The target is an acyl carrier protein from Pseudomonas.

Target sequence: MADPHSEMVIRCIVERLGLDRPPPVETRLIDLGMDSLDIVELLEDINKETGETISVKAISEGTTVSQLTALTRVQ

Starting nanobody (both chains are numbered sequentially, without an antibody scheme): DVQLVESGGGSVQAGGSLRLSCAASGRTSSIKVMAWFRQAPGKEREFVVAILPSLGVTSYADSVKGRFTISVDNAKDTVYLQMNSLKPEDTAVYYCAARETSNRLISAYKYWGLGTQVTVSS

This is the structural model for those sequences.
Amino acid sequence: MADPHSEMVIRCIVERLGLDRPPPVETRLIDLGMDSLDIVELLEDINKETGETISVKAISEGTTVSQLTALTRVQ
Amino acid sequence: DVQLVESGGGSVQAGGSLRLSCAASGRTSSIKVMAWFRQAPGKEREFVVAILPSLGVTSYADSVKGRFTISVDNAKDTVYLQMNSLKPEDTAVYYCAARETSNRLISAYKYWGLGTQVTVSS
């Protein structure tokens, strides 16, 4: 059972990359083929939805979909 | 509206270099990402490189990594593509393009130049 925030983050990823299916939540962003530009723009889309300003500096090479979801939820 | 004008195309021998320019004019503050695409005869238009001018963050197609470098002069609203170690397969019309959104699909690019020819002979 996914909450609305997690669904929104996954939607942003799916739409940005043109994926057929949601990735497993433990997938690392770099393993999805995301480069630095992808990550910056993904965060901008997510921050726009949440009203927060999570910095790209909070994202590392090992960051997974589930970790991104937690980081962008803020509280 | 936004207008994009490419320049710097030409003919070179394999192993040579060229530098392309794309000058943007009009409502340039609306541009989020500028990119180069290319199209060889009989082929689909393909992505080459993109830059987010506000932060200098770039994305390169695998086929050009290490050989091509994009840069921006924000004072002139102009991007440059330095093309080194050119190969015959780089022969194409190179198009400057821009998008206002974070959608990276080719269909999201709203503004296009008329293109500049690059020819690399062996």
């Amino acid at each position: 059972m996914a909450d609305p925030h997690s669904e929104m983050v996954i939607r942003c990823i799916v739409e940005r990359l043109g994926l057929d299916r949601p990735p497993p939540v433990e997938t690392r962003l770099i393993d999805l083929g995301m480069d630095s530009l992808d990550i910056v723009e993904l965060l901008e889309d997510i921050n726009k939805e949440t009203g927060e300003t999570i910095s790209v500096k909070a994202i590392s090479e090992g960051t997974t979909v589930s970790q991104l979801t937690a980081l962008t939820r803020v509280q | 509206d936004v207008q994009l004008v490419e320049s710097g195309g030409g003919s070179v021998q394999a192993g040579g270099s060229l530098r392309l320019s794309c000058a943007a004019s009009g409502r340039t503050s609306s541009i989020k990402v500028m990119a180069w695409f290319r199209q060889a005869p009989g082929k689909e238009r393909e992505f080459v490189v993109a830059i987010l001018p506000s932060l200098g963050v770039t994305s390169y197609a695998d086929s050009v990594k290490g050989r091509f470098t994009i840069s921006v002069d924000n004072a002139k609203d102009t991007v440059y593509l330095q093309m080194n170690s050119l190969k015959p397969e780089d022969t194409a019309v190179y198009y400057c393009a821009a998008r206002e959104t974070s959608n990276r699909l080719i269909s999201a690019y709203k503004y296009w130049g008329l293109g500049t020819q690059v020819t690399v002979s062996s």

All structures and effects here come from comparing computed models, and none has been measured.

The first trial, S102K in the binder's CDR3, is predicted to be damaging. The serine packs against target E41 and hydrogen bonds to target D45 and, through a backbone contact, to R16. Lysine might seem a natural partner for those acids, but the variant cannot be placed reliably on the target, so the cause is unclear. The starting design remains the incumbent.

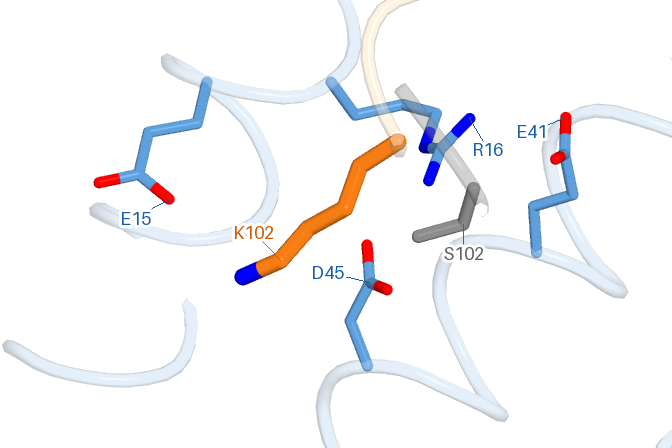
S102K beside target E15, R16, E41 and D45, with the old side chain gray, the new one orange and target residues blue. Throughout, dashed lines are the polar contacts of just the one model drawn; a bond that most other predictions lack is treated as absent in the text.

K32I and L52V, tried together, score below the incumbent. Binder K32, in CDR1, lies against target E41 and forms salt bridges with E41 and E44, while L52, in CDR2, rests on target L37. Isoleucine removes the charge and valine shortens the hydrophobic side chain. Either could matter, and the pair gives no dependable pose to inspect.

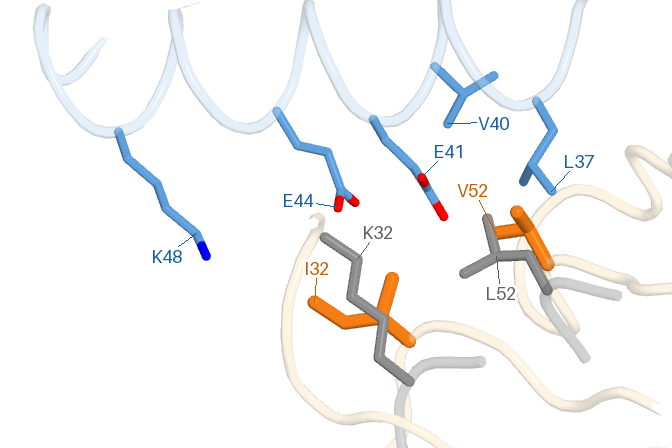
K32I and L52V with target L37, V40, E41, E44 and K48.

With R99N in CDR3, the modelled interface deteriorates. The arginine sits near a like charge, target R16, but also makes a salt bridge with target E41. Asparagine would give up both the repulsion and the attraction. The variant's placement is uncertain, but the result suggests that the salt bridge is worth its awkward neighbor.

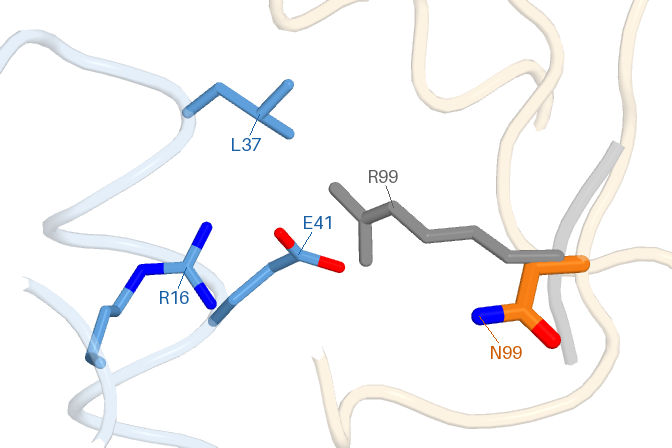
R99N laid onto the earlier design's pose, with target R16, L37 and E41.

Next come K32H and A50T, which together are predicted to destabilize the complex. Histidine is shorter than lysine and mostly neutral, so it is probably a poor partner for target E41 and E44. Binder A50, in CDR2, only grazes target L37, and threonine adds bulk there. No convincing pose emerges, and the two effects cannot be separated.

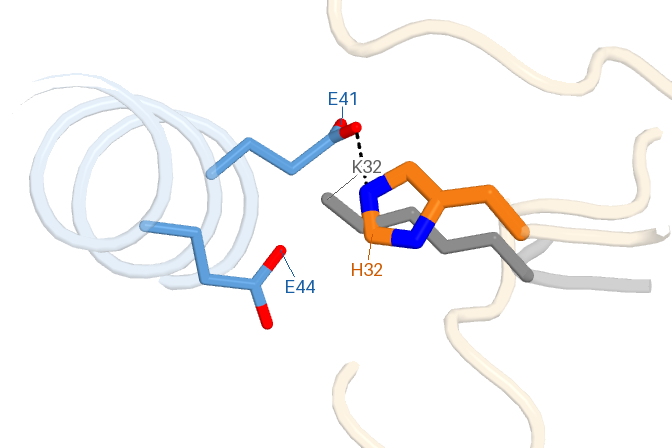
K32H with target E41 and E44.

R104L, in CDR3, scores below the incumbent. The arginine forms a salt bridge with target D38, which leucine cannot make. Losing that pairing is a plausible cause, although the model leaves the variant's position unresolved.

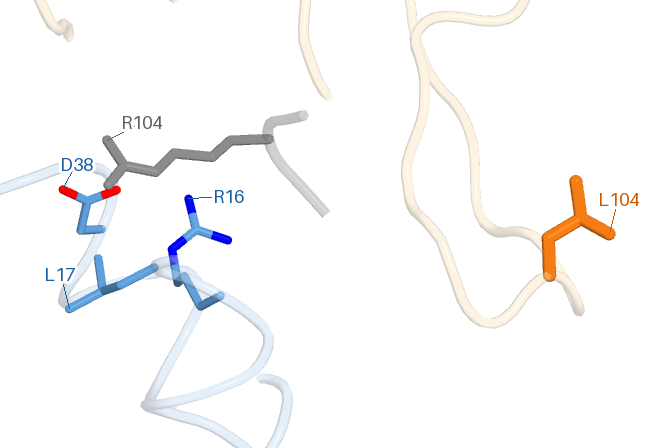
R104L laid onto the earlier design's pose, with target R16, L17 and D38.

L52T is predicted to be tolerated. Threonine lies against target L37 as leucine does, so this contact apparently does not demand a large hydrophobic residue. Elsewhere, binder R104 gains packing with target L17, while binder K32 loses its salt bridge to E41. With no net gain, the incumbent keeps L52.

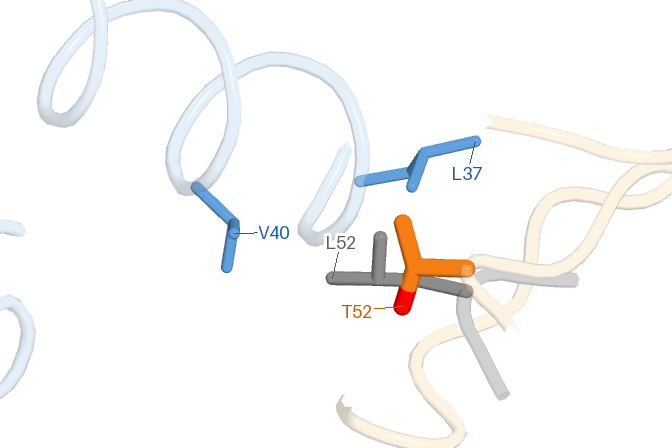
L52T with target L37 and V40.

The modelled interface deteriorates with R104Y. Tyrosine is large and can donate a hydrogen bond, but it has no positive charge to offer target D38. This variant also lacks a trustworthy pose. Taken with the leucine result, it suggests that bulk cannot replace charge here.

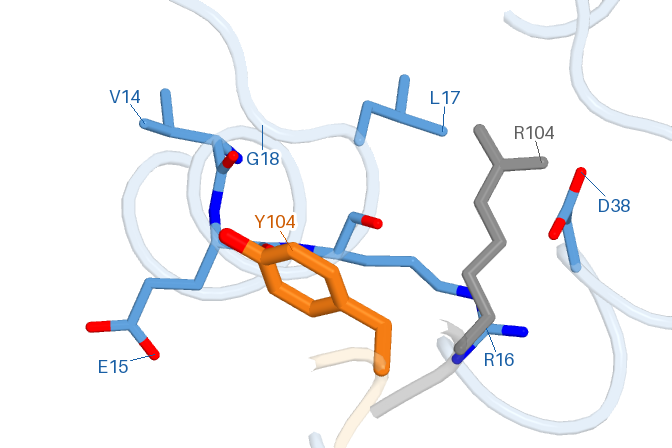
R104Y laid onto the earlier design's pose, with target V14, E15, R16, L17, G18 and D38.

L55E combined with S102G scores about level with the incumbent. Binder L55, in CDR2, only brushes target V40, so it has little packing to lose, while glycine removes the hydroxyl that S102 can offer target D45. The pose is unreliable, which makes this weak evidence that either edit is harmless. Neither is kept.

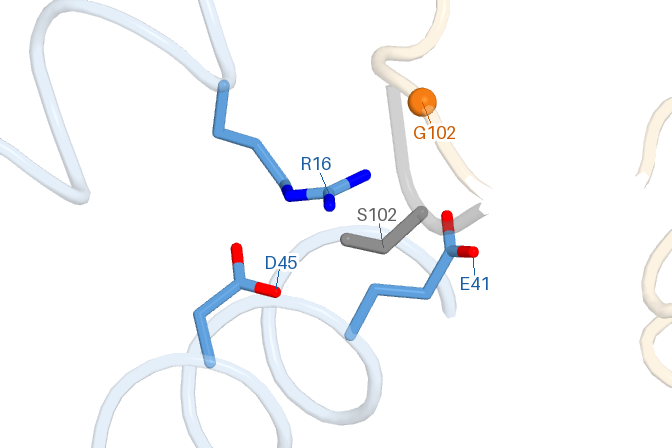
S102G with target R16, E41 and D45.

T101G and N103S, both in CDR3, are together predicted to be strongly advantageous. Neither position makes much contact before or after: 101 skims target E41, and 103 skims R16 and now also E15. The larger change is at binder R104, which gains a backbone-to-backbone hydrogen bond with target R16, packing against L17 and a hydrogen bond to the backbone of G33. Binder S102 loses its packing against E41.

Smaller side chains and glycine's flexibility may let the loop settle more closely onto the target, though neither edit can be credited alone. Both are carried into the new incumbent.

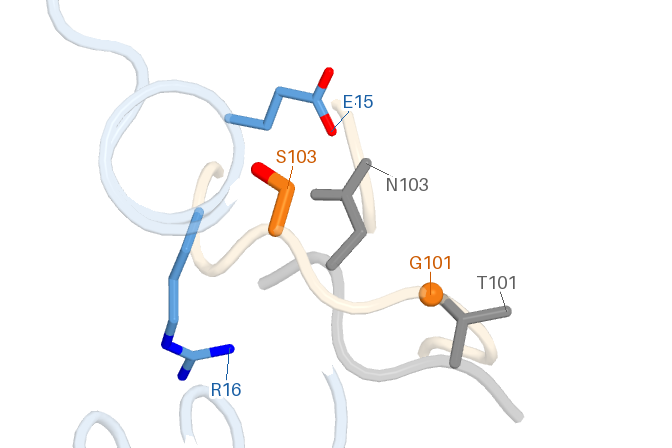
T101G and N103S with target E15 and R16.

S59H, in CDR2, scores far below that incumbent. The serine hydrogen bonds to target D35 while sitting against L37. A histidine ring may be too large to do both in that space, but this remains an inference because the variant has no reliable pose.

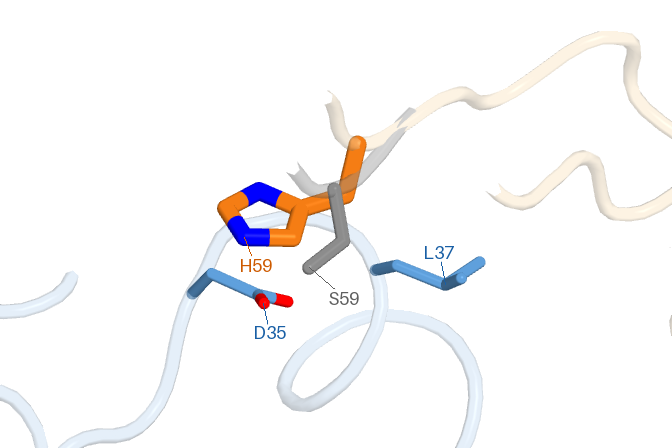
S59H with target D35 and L37.

K32M is predicted to destabilize the complex. Methionine has roughly the reach of lysine without its charge, so this single edit is an informative comparison. The salt bridges to target E41 and E44 disappear, leaving only glancing contact with E41 and K48. A long, flexible side chain appears insufficient against this acidic helix.

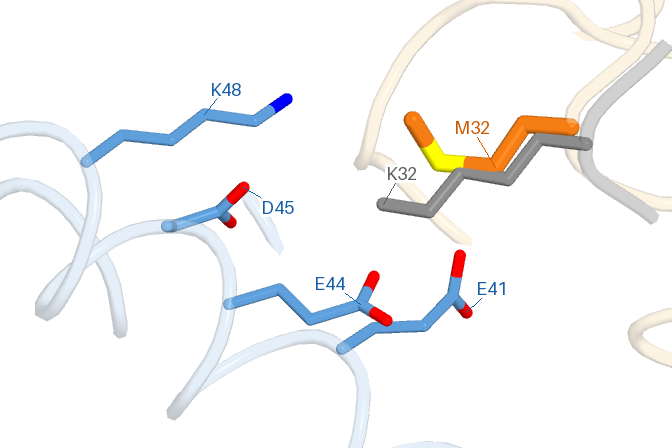
K32M with target E41, E44, D45 and K48.

With L55Q, the modelled interface improves. Leucine makes only marginal contact with target V40 and E44, whereas glutamine hydrogen bonds to E44. Its neutral amide can donate to the carboxylate, which probably makes better use of this peripheral position. Q55 joins the incumbent.

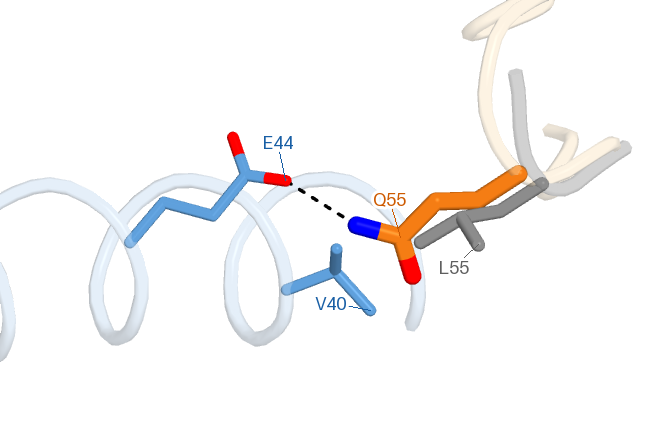
L55Q with target V40 and E44.

S102R leaves the predicted interface about as good as before. Arginine keeps the backbone hydrogen bond with target R16 and replaces serine's hydrogen bond to D45 with packing against D45 and salt bridges to D45 and E49. Binder R104 also gains packing against target D38. However, binder K32 loses its salt bridge to E44 and ends up near the positively charged target R16, so the gains and losses may cancel.

A long cation can evidently fit at 102 in this design, so size or charge alone does not explain the earlier lysine result. The incumbent keeps serine.

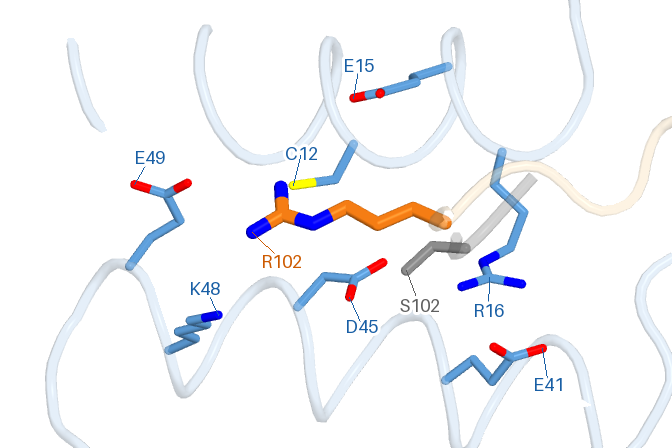
S102R with target C12, E15, R16, E41, D45, K48 and E49.

S102Y plus S103T is predicted to be severely damaging. Tyrosine puts a rigid ring where serine hydrogen bonds with target R16 and D45, and threonine adds a branch where serine lightly touches E15 and R16. Either might disturb the fit of CDR3, but without a credible pose or separate edits the cause stays open.

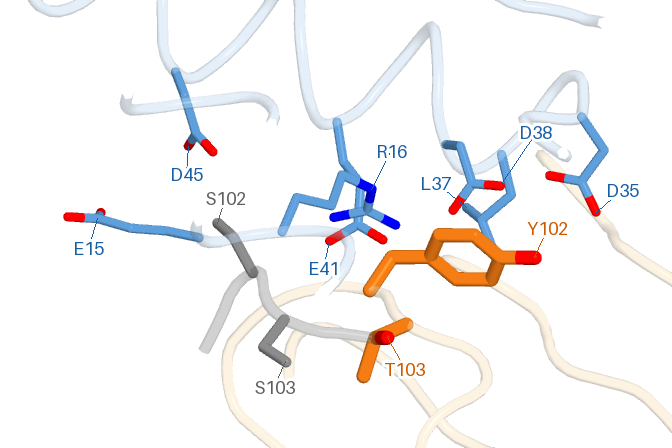
S102Y and S103T laid onto the earlier design's pose, with target E15, R16, D35, L37, D38, E41 and D45.

K32R scores far above the incumbent. By this stage the lysine packs against target E41 and forms salt bridges with E41, E44 and D45. Arginine retains all of that and adds a hydrogen bond to the backbone of E41, while binder L52 gains packing against the same glutamate. The broad guanidinium group probably suits this cluster because it can donate hydrogen bonds in several directions while preserving the positive charge. R32 is carried forward.

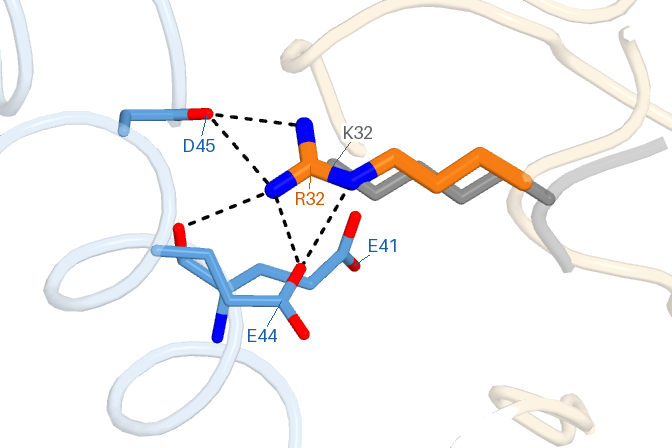
K32R with target E41, E44 and D45.

R104K is predicted to be tolerated. Lysine keeps the salt bridge to target D38 and the backbone-to-backbone hydrogen bond with R16. It gives up the packing against L17 and the hydrogen bond to G33, and packs against D38 instead. Alongside the leucine and tyrosine results, this points to positive charge as the main requirement at 104. The incumbent keeps arginine.

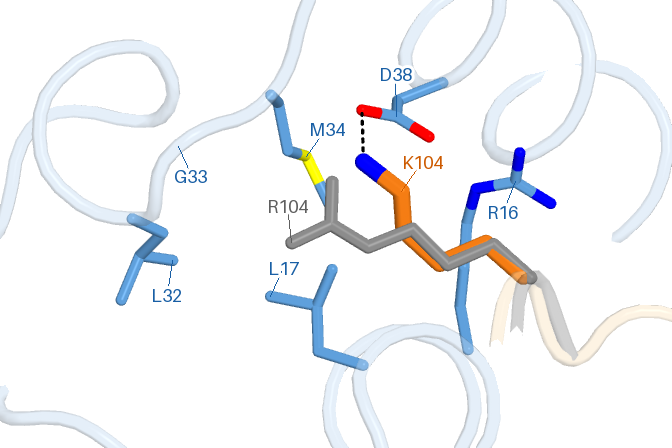
R104K with target R16, L17, L32, G33, M34 and D38.

The best design overall carries K32R, L55Q, T101G and N103S. It scores far above the starting nanobody, and its interface is predicted with confidence.

Final sequence: DVQLVESGGGSVQAGGSLRLSCAASGRTSSIRVMAWFRQAPGKEREFVVAILPSQGVTSYADSVKGRFTISVDNAKDTVYLQMNSLKPEDTAVYYCAAREGSSRLISAYKYWGLGTQVTVSS

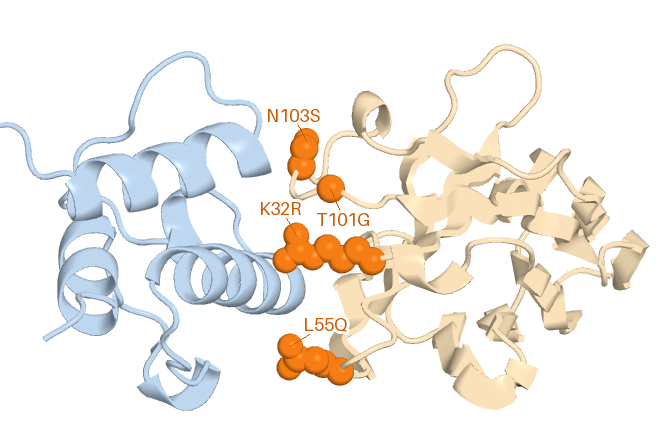
The whole final complex, with the target pale blue, the binder pale orange and side chains that differ from the start as orange spheres.

For this target, the predictions favor positive charges placed against the acidic helix that carries D38, E41, E44 and D45. Binder position 32 does best with arginine, position 104 accepts arginine or lysine opposite target D38, and R99 is worth keeping against target E41. Extra charge is not automatically useful: at binder position 102, arginine only matches serine and lysine scores below it.

Around those salt bridges, the models favor a neutral hydrogen-bond donor such as glutamine at binder position 55 for target E44, and a small serine at 59 for target D35. Binder L52 and V57 cover target L37, with V57 also meeting S36 and V40. Threonine can serve at 52, while 57 is untested. In CDR3, the compact G101, S102 and S103 stretch is favored, apparently because it helps R104 settle against target R16, L17 and G33.

The predictions argue against removing the positive charge at binder positions 32, 99 or 104, placing histidine at 59, or combining tyrosine at 102 with threonine at 103.